The starting design is a 125-residue nanobody that sits with all three CDR loops against a YopX domain-containing protein from Paenibacillaceae. Every structure and binding effect here is computed, not measured.

Target: MKREIKFRAWDSETKEMSYDFLSKNWLKVSIESPYVEIMQYTGVHDDTDEQAELYDGDIAEVEYEGQKHICKVQYCGSGYMFVADSLPDGYLWFSEFIEFDRKYCWAEGTKKLGNIYEHPHLLEVESK

Starting nanobody: QVQLQESGGGLVQAGGSLRLSCAASGRTHHIVITGWFRQAPGKEREFVAAIGSRSGRTKYVDSVKGRFTISRDNSKNTVYLEMNSLKPEDTAVYYCGAIDPSTYSITDPSEVNYWGQGTQVTVSS

The predicted pose of the binder on its target:
């Protein structure tokens, strides 16, 4: 299955998230800036009617063993993880949650809440 | 870098049971999902069941639901397939397969990163 390849950029000076910075021809400046963080789309939607797209650096609520965990979406060199202190050894792999049909690829039992840049307060109460 | 070794196959009467084991060695921390596949003579290898290495979430092909149970023992790096109520159509070589974090799908054999050598299961009528 082929993933859609796209990115978003956070500018820590302007406090703005951009999902179209590549169409503005600013890729090189964005990559080289110490104030810009670039995040890749994982290729996976959450498990809601809104079908929110999950990016690297998102914060998601993840159902695991009958409990809900507030997790950071994080890339680990070779794959994506849900990261939270309340999880076994602090993480679970994305692939363990993946379901798909002809049209969509989603992480079962997940709900996107925000991201670490726009909504840092979501992690201030410890990921449980 | 990951080696998978199946065991527990054999000849069994219809209605009987077998337990297959898949022992993993090598760089096992990269295994995300382990699954069982089967290949009957003249047919393509097909997905049977899978279990998540950290979550324990399971998935089964419809034809084995209620008859087969996949489980794991992470302390032994081993995944098991308990096969009950066996039918002649379950006759196949059973393969253990695993994916690493770079792959999202276990159910497509072409996406599987690591394979065992297979163990024969024969169900006589």
């Amino acid at each position: 299955m082929k993933r859609e390849i796209k990115f978003r950029a956070w500018d820590s000076e302007t406090k703005e998230m951009s999902y179209d910075f590549l169409s503005k021809n600013w890729l090189k400046v964005s990559i080289e800036s110490p104030y810009v963080e670039i995040m890749q789309y994982t290729g996976v939607h959450d498990d809601t009617d809104e079908q929110a797209e999950l990016y690297d650096g998102d914060i998601a609520e993840v159902e695991y063993e009958g409990q809900k965990h507030i997790c950071k979406v994080q890339y680990c060199g070779s794959g994506y993880m849900f990261v939270a202190d309340s999880l076994p050894d602090g993480y679970l792999w994305f692939s363990e949650f993946i379901e798909f049909d002809r049209k969509y690829c989603w992480a079962e039992g997940t709900k996107k809440l925000g991201n670490i840049y726009e909504h840092p307060h979501l992690l201030e109460v410890e990921s449980k | 870098q990951v080696q998978l070794q199946e065991s527990g196959g054999g000849l069994v009467q219809a209605g009987g049971s077998l337990r297959l084991s898949c022992a993993a060695s090598g760089r096992t921390h990269h295994i995300v999902i382990t699954g069982w596949f089967r290949q009957a003579p003249g047919k393509e290898r097909e997905f049977v069941a899978a279990i998540g290495s950290r979550s324990g979430r399971t998935k089964y092909v419809d034809s084995v639901k209620g008859r087969f149970t996949i489980s794991r023992d992470n302390s032994k790096n081993t995944v098991y397939l308990e096969m009950n109520s066996l039918k002649p159509e379950d006759t196949a070589v059973y393969y253990c397969g695993a994916i690493d974090p770079s792959t999202y799908s276990i159910t497509d054999p072409s996406e599987v990163n690591y394979w065992g050598q297979g163990t024969q299961v024969t169900v006589s009528s």

Residues are numbered sequentially along each chain. CDR1 and CDR2 gather around the target's short helix, Phe94 to Phe97, while CDR3 reaches target Ser78, Val44 and Phe100. Each step mutates the nanobody and is compared with the reference, the best design so far.

Q: Does Glu111→Asp improve or worsen predicted binding?

A: Neither; it looks neutral, and the reference stays. The shorter CDR3 side chain loses its hydrogen bond to the backbone of target Met1, which suggests that bond contributes little.

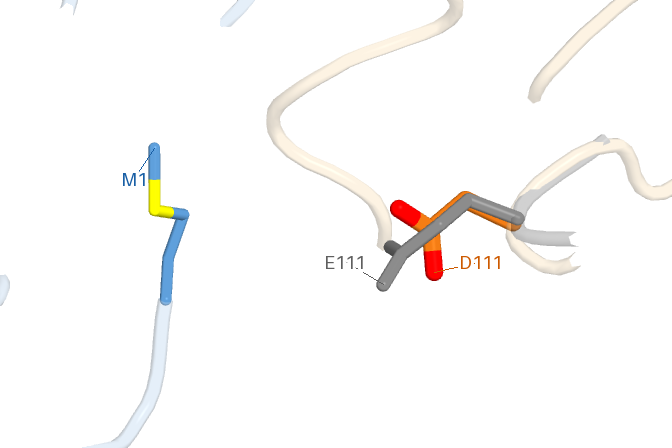
Glu111→Asp near target Met1, with the old side chain gray, the new one orange and target residues blue. Throughout, dashed lines are the polar contacts of just the one model drawn; some don't hold up in repeat predictions, and the text doesn't count them.

Q: Does the Ser55→Val variant lose or gain predicted affinity?

A: It gains affinity and becomes the reference. In CDR2, valine gives up serine's side-chain hydrogen bond to target Glu96 but keeps the backbone one. It still rests against target Tyr64 and adds Leu92 and Phe97, a hydrophobic patch that probably suits methyl groups better than a hydroxyl.

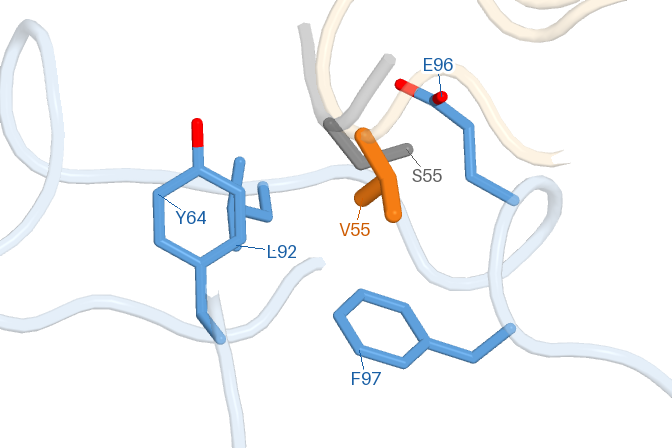
Ser55→Val with target Tyr64, Leu92, Glu96 and Phe97.

Q: How does Ile33→Lys/Gly52→Ala change modelled binding?

A: It boosts binding, and both mutations are kept. CDR1's isoleucine lay against target Ser95 and Glu96; lysine hydrogen-bonds to the backbone of Ser95 and Ile98 and leans on Phe100. Its positive tip plausibly suits the carbonyls at the helix's end. Ala52 in CDR2 only grazes the target, though the pair's effects cannot be separated.

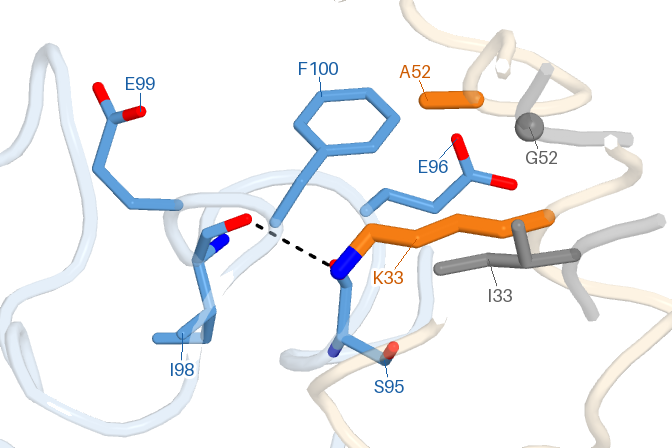
Ile33→Lys/Gly52→Ala with target Ser95, Glu96, Ile98 and Phe100.

Q: What happens to predicted binding in the His29→Phe variant?

A: It likely goes down sharply, so the reference stands. This CDR1 histidine only brushed target Trp93, and phenylalanine finds no lasting contact. Binder Lys33, Ala50 and Lys59 all lose touch with target Phe100, but the local contacts do not explain why.

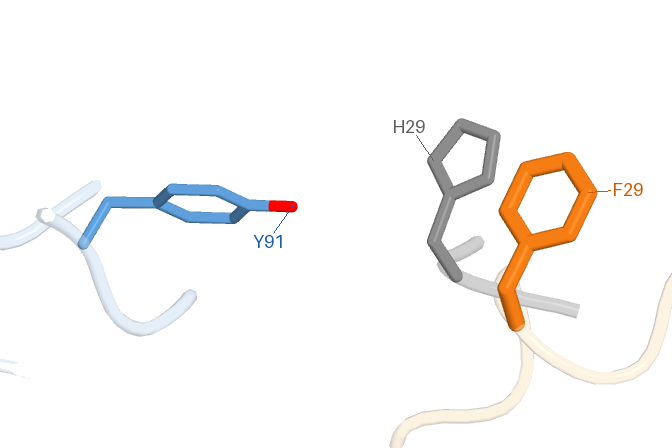
His29→Phe near target Tyr91.

Q: Weaker or stronger in the model: the binder with Lys33→Ile/Ser105→Gly?

A: Much weaker, and both are dropped. Isoleucine still meets target Phe100 but cannot make lysine's hydrogen bonds. In CDR3, glycine loses serine's bond to the Phe100 backbone and its packing against target Asp101 and Arg102. Either loss could be responsible.

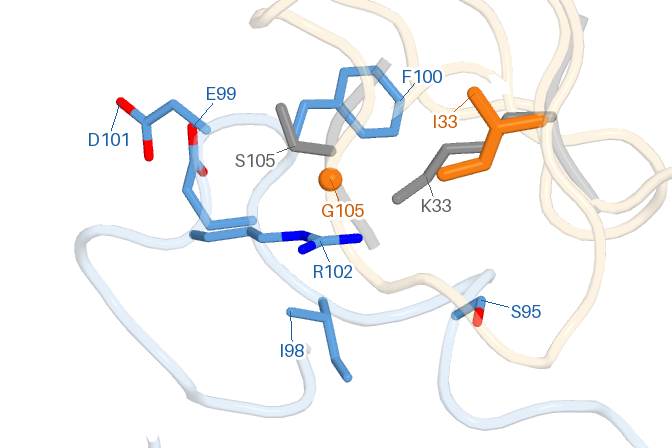
Lys33→Ile/Ser105→Gly with target Ser95, Ile98, Phe100, Asp101 and Arg102.

Q: Does Tyr104→Ser/Ser105→Gln improve or worsen predicted binding?

A: It worsens it greatly and is discarded. The model cannot place this variant reliably, so its contacts are unknown. Binder Tyr104 lay among target Val44, Phe94, Ser95 and Ile98, a largely hydrophobic site that serine probably cannot fill. Glutamine may also disrupt Ser105's contacts.

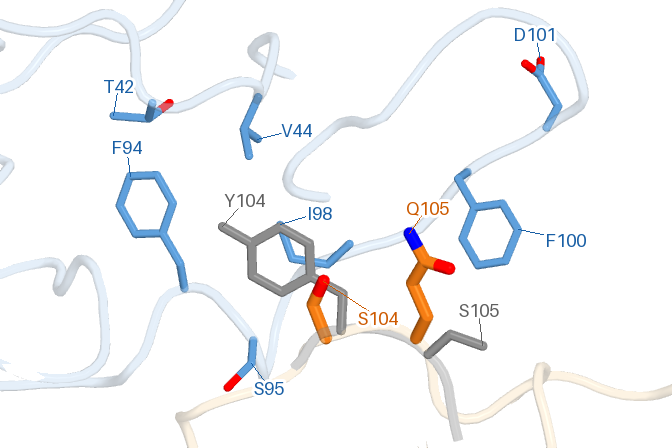
Tyr104→Ser/Ser105→Gln with target Val44, Phe94, Ile98 and Phe100.

Q: Does the Ser102→Ala/Asp108→Ala variant lose or gain predicted affinity?

A: It loses affinity and is set aside. Within CDR3, Ala102 keeps the main-chain hydrogen bond to target Ser78, and position 108 has no stable target contact either way. Binder Lys33, Ala50 and Arg57 slip off target Phe100, perhaps because the lost polar groups supported the loop's shape.

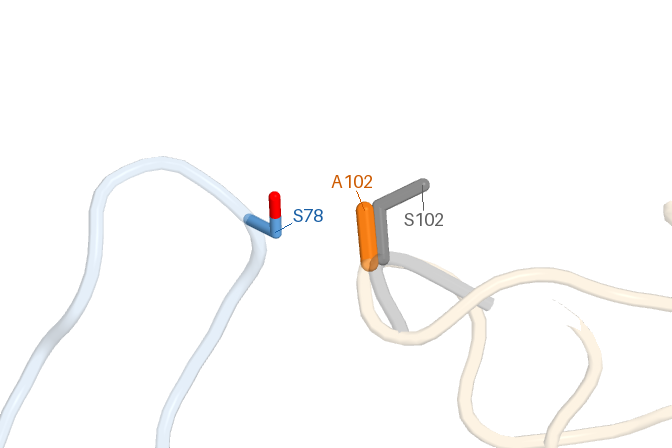
Ser102→Ala with target Ser78.

Q: How does Ser105→Tyr/Glu111→Asp change modelled binding?

A: It boosts binding, giving a new reference. Tyrosine trades serine's bond to target Phe100 for one to the backbone of target Tyr104, and spreads along the loop from Ile98 to Arg102. Asp111 preserves the salt bridge that Glu111 has by now formed with target Arg102. The ring's broad coverage is the likelier cause, although it is not tested alone.

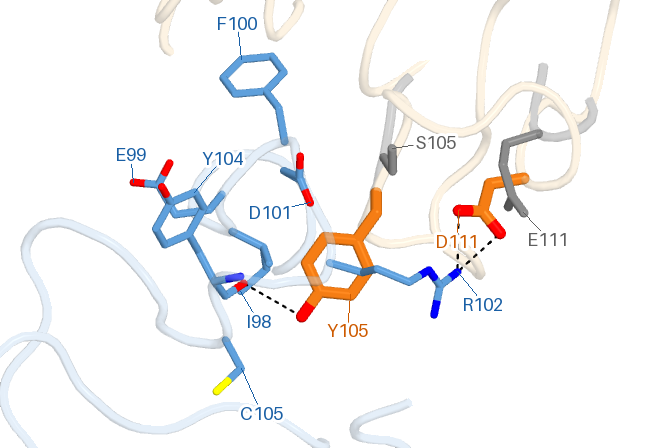
Ser105→Tyr/Glu111→Asp with target Ile98 through Arg102 and Tyr104.

Q: What happens to predicted binding in the Tyr104→Arg/Asp111→Asn variant?

A: It likely falls steeply, and neither mutation is retained. No dependable pose emerges. Arginine brings charge to tyrosine's site beside target Val44, Phe94 and Ile98, while neutral asparagine cannot form the salt bridge to target Arg102. Both could hurt.

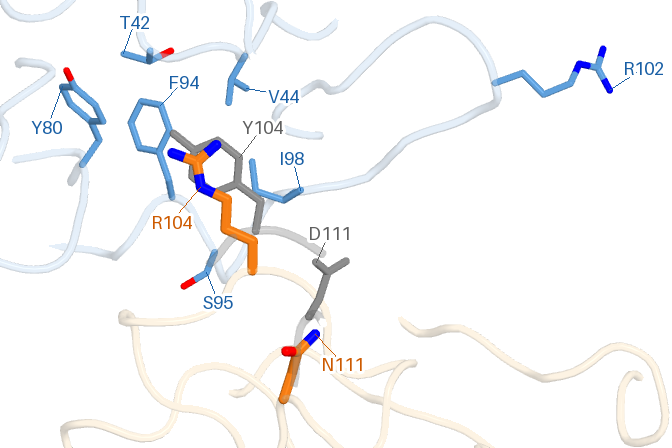
Tyr104→Arg/Asp111→Asn with target Val44, Phe94, Ile98 and Arg102.

Q: Weaker or stronger in the model: the binder with Val32→Trp/Tyr105→Gly?

A: Far weaker, with no trustworthy placement, so the reference holds. CDR1's Val32 sat against target Trp93 and Ser95, where tryptophan may be too bulky. Glycine meanwhile removes the ring that covered target Ile98 to Arg102.

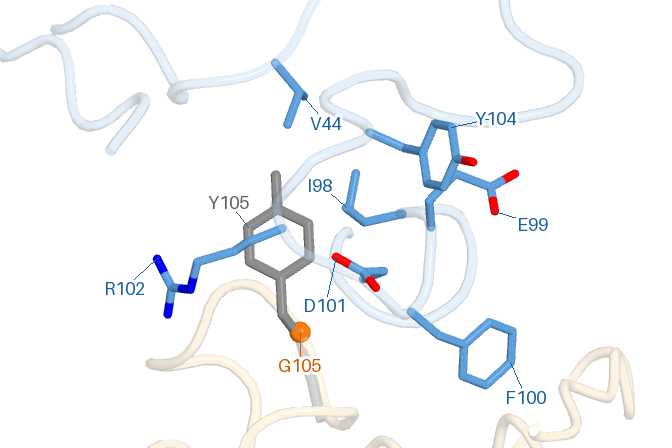
Tyr105→Gly, laid onto the earlier design's pose, with target Ile98 through Arg102.

Q: Does Ser53→His/Lys59→Trp improve or worsen predicted binding?

A: It worsens it considerably, and both CDR2 mutations are left behind. Histidine loses the hydrogen bond from Ser53's backbone to target Glu96. Tryptophan bonds to target Glu99 but abandons lysine's contact with Phe100, as do binder Lys33 and Ala50. The new bond apparently cannot offset these losses.

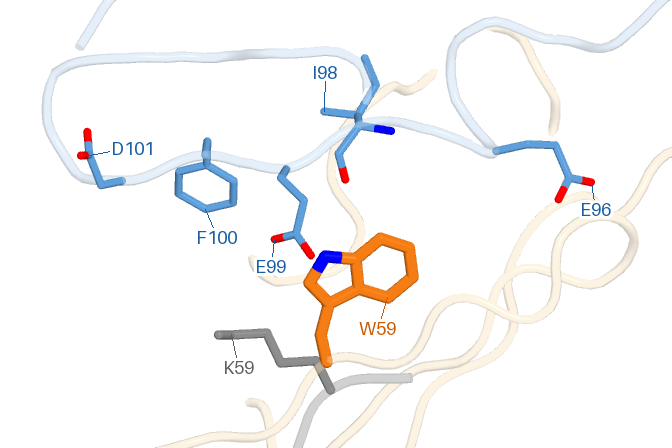
Lys59→Trp with target Glu96, Ile98, Glu99 and Phe100.

Q: Does the Thr103→Asn variant lose or gain predicted affinity?

A: Neither gain nor loss, so threonine stays. This CDR3 position hydrogen-bonds to target Ser95 through its own backbone, which asparagine does too. That probably explains why the swap is tolerated.

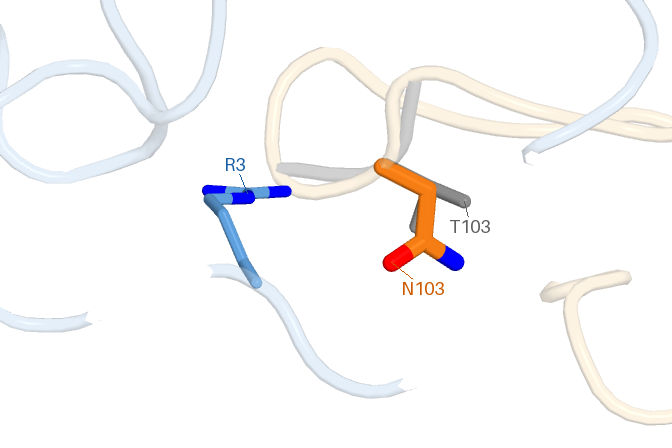
Thr103→Asn near target Arg3.

Q: How does Ala50→Ser/Arg57→Phe change modelled binding?

A: It erodes binding severely, and the pair is rejected. In CDR2, Ser50 loses alanine's contact with target Phe100. Phe57 still lies against target Phe97 and Glu108, but its ring cannot replace arginine's salt bridge to Glu108 or hydrogen bonds to the backbone of Glu96, Phe97 and Ile98. Losing that network probably matters, though serine may share the blame.

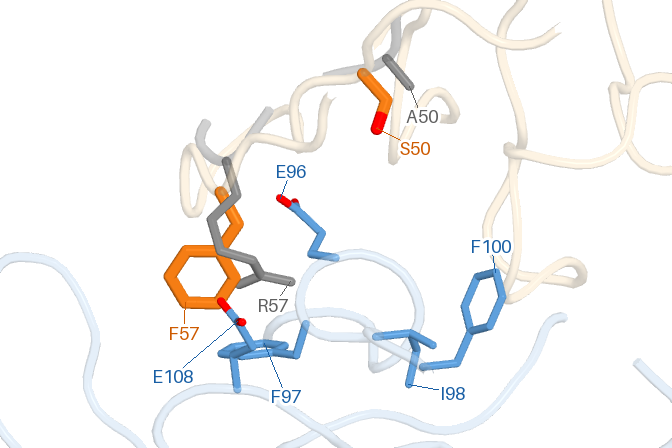
Ala50→Ser/Arg57→Phe with target Glu96, Phe97, Ile98, Phe100 and Glu108.

Q: What happens to predicted binding in the Val32→Leu/Lys33→Tyr variant?

A: It likely drops a long way, leaving the reference unchanged. The pose is too uncertain to read. Tyrosine removes the amine that bonded to the backbone of target Ser95, Ile98 and Glu99, and leucine may crowd valine's place beside Trp93.

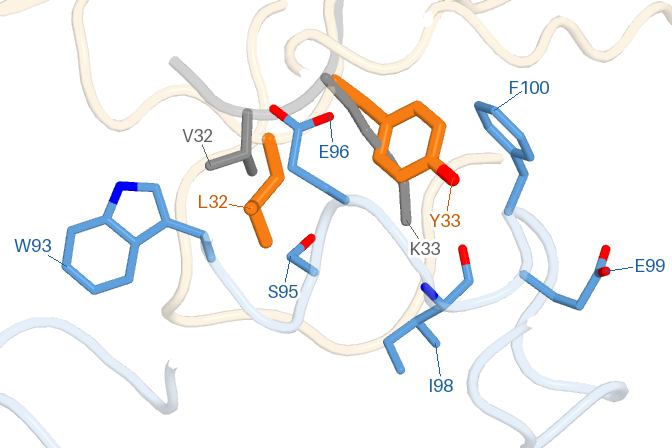
Val32→Leu/Lys33→Tyr, laid onto the earlier design's pose, with target Trp93, Ser95, Ile98 and Glu99.

Q: Weaker or stronger in the model: the binder with Ser102→Val?

A: Much weaker, so serine remains. Valine touches target Ser78 but loses the main-chain hydrogen bond to it, and binder Tyr104 loses its bond to the backbone of target Thr42. A branched side chain may distort CDR3 here.

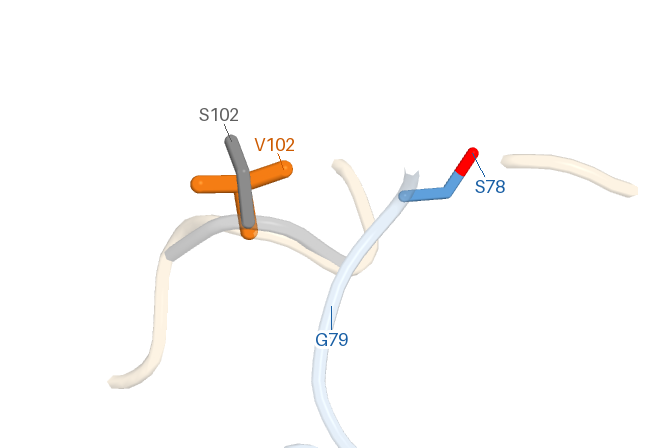
Ser102→Val with target Ser78 and Gly79.

Q: Does Lys59→Tyr/Tyr105→Asn improve or worsen predicted binding?

A: It worsens it markedly and is not kept. Tyr59 bonds to the backbone of target Ile98 and meets Glu99, but leaves Phe100, as do binder Lys33, Ala50 and Arg57. Asn105 retains only Phe100 from tyrosine's wide footprint. Both changes plausibly loosen the hold on this target loop.

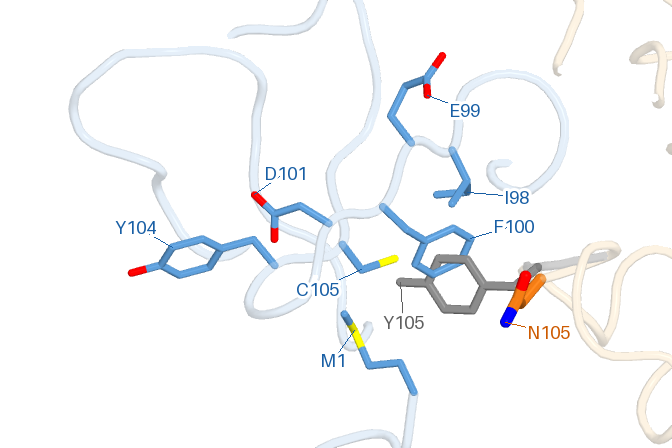
Lys59→Tyr/Tyr105→Asn with target Ile98, Glu99, Phe100 and Asp101.

The best design overall carries Ile33→Lys/Gly52→Ala/Ser55→Val/Ser105→Tyr/Glu111→Asp. It is predicted to bind far better than the start, with moderate confidence in its modelled interface.

Final nanobody: QVQLQESGGGLVQAGGSLRLSCAASGRTHHIVKTGWFRQAPGKEREFVAAIASRVGRTKYVDSVKGRFTISRDNSKNTVYLEMNSLKPEDTAVYYCGAIDPSTYYITDPSDVNYWGQGTQVTVSS

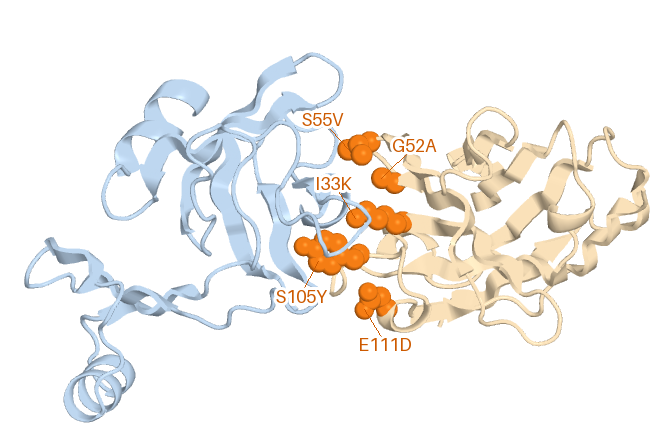
The whole final complex, with the target pale blue, the binder pale orange and side chains that differ from the start as orange spheres.

For this target, the predictions favor gripping the short helix and the loop after it. At binder positions 33 and 57, they favor long, positive side chains that bond to exposed target backbone, with Arg57 also pairing with target Glu108. Position 55 suits a small hydrophobic residue against target Tyr64 and Phe97. Tyrosines suit position 104, beside target Val44, Phe94 and Ile98, and position 105, along target Ile98 to Arg102. An acid at 111 complements target Arg102, while binder Ser53 and Ser102 hold backbone bonds to target Glu96 and Ser78.

The predictions disfavor phenylalanine at binder position 29 and valine at 102. Less certainly, because these mutations come in pairs, they argue against enlarging Val32 or Ser53, placing aromatics at 33, 57 or 59, and removing either CDR3 tyrosine ring at 104 or 105. Several variants with weaker predicted binding also shed contacts with target Phe100, so the packing around that ring looks worth preserving.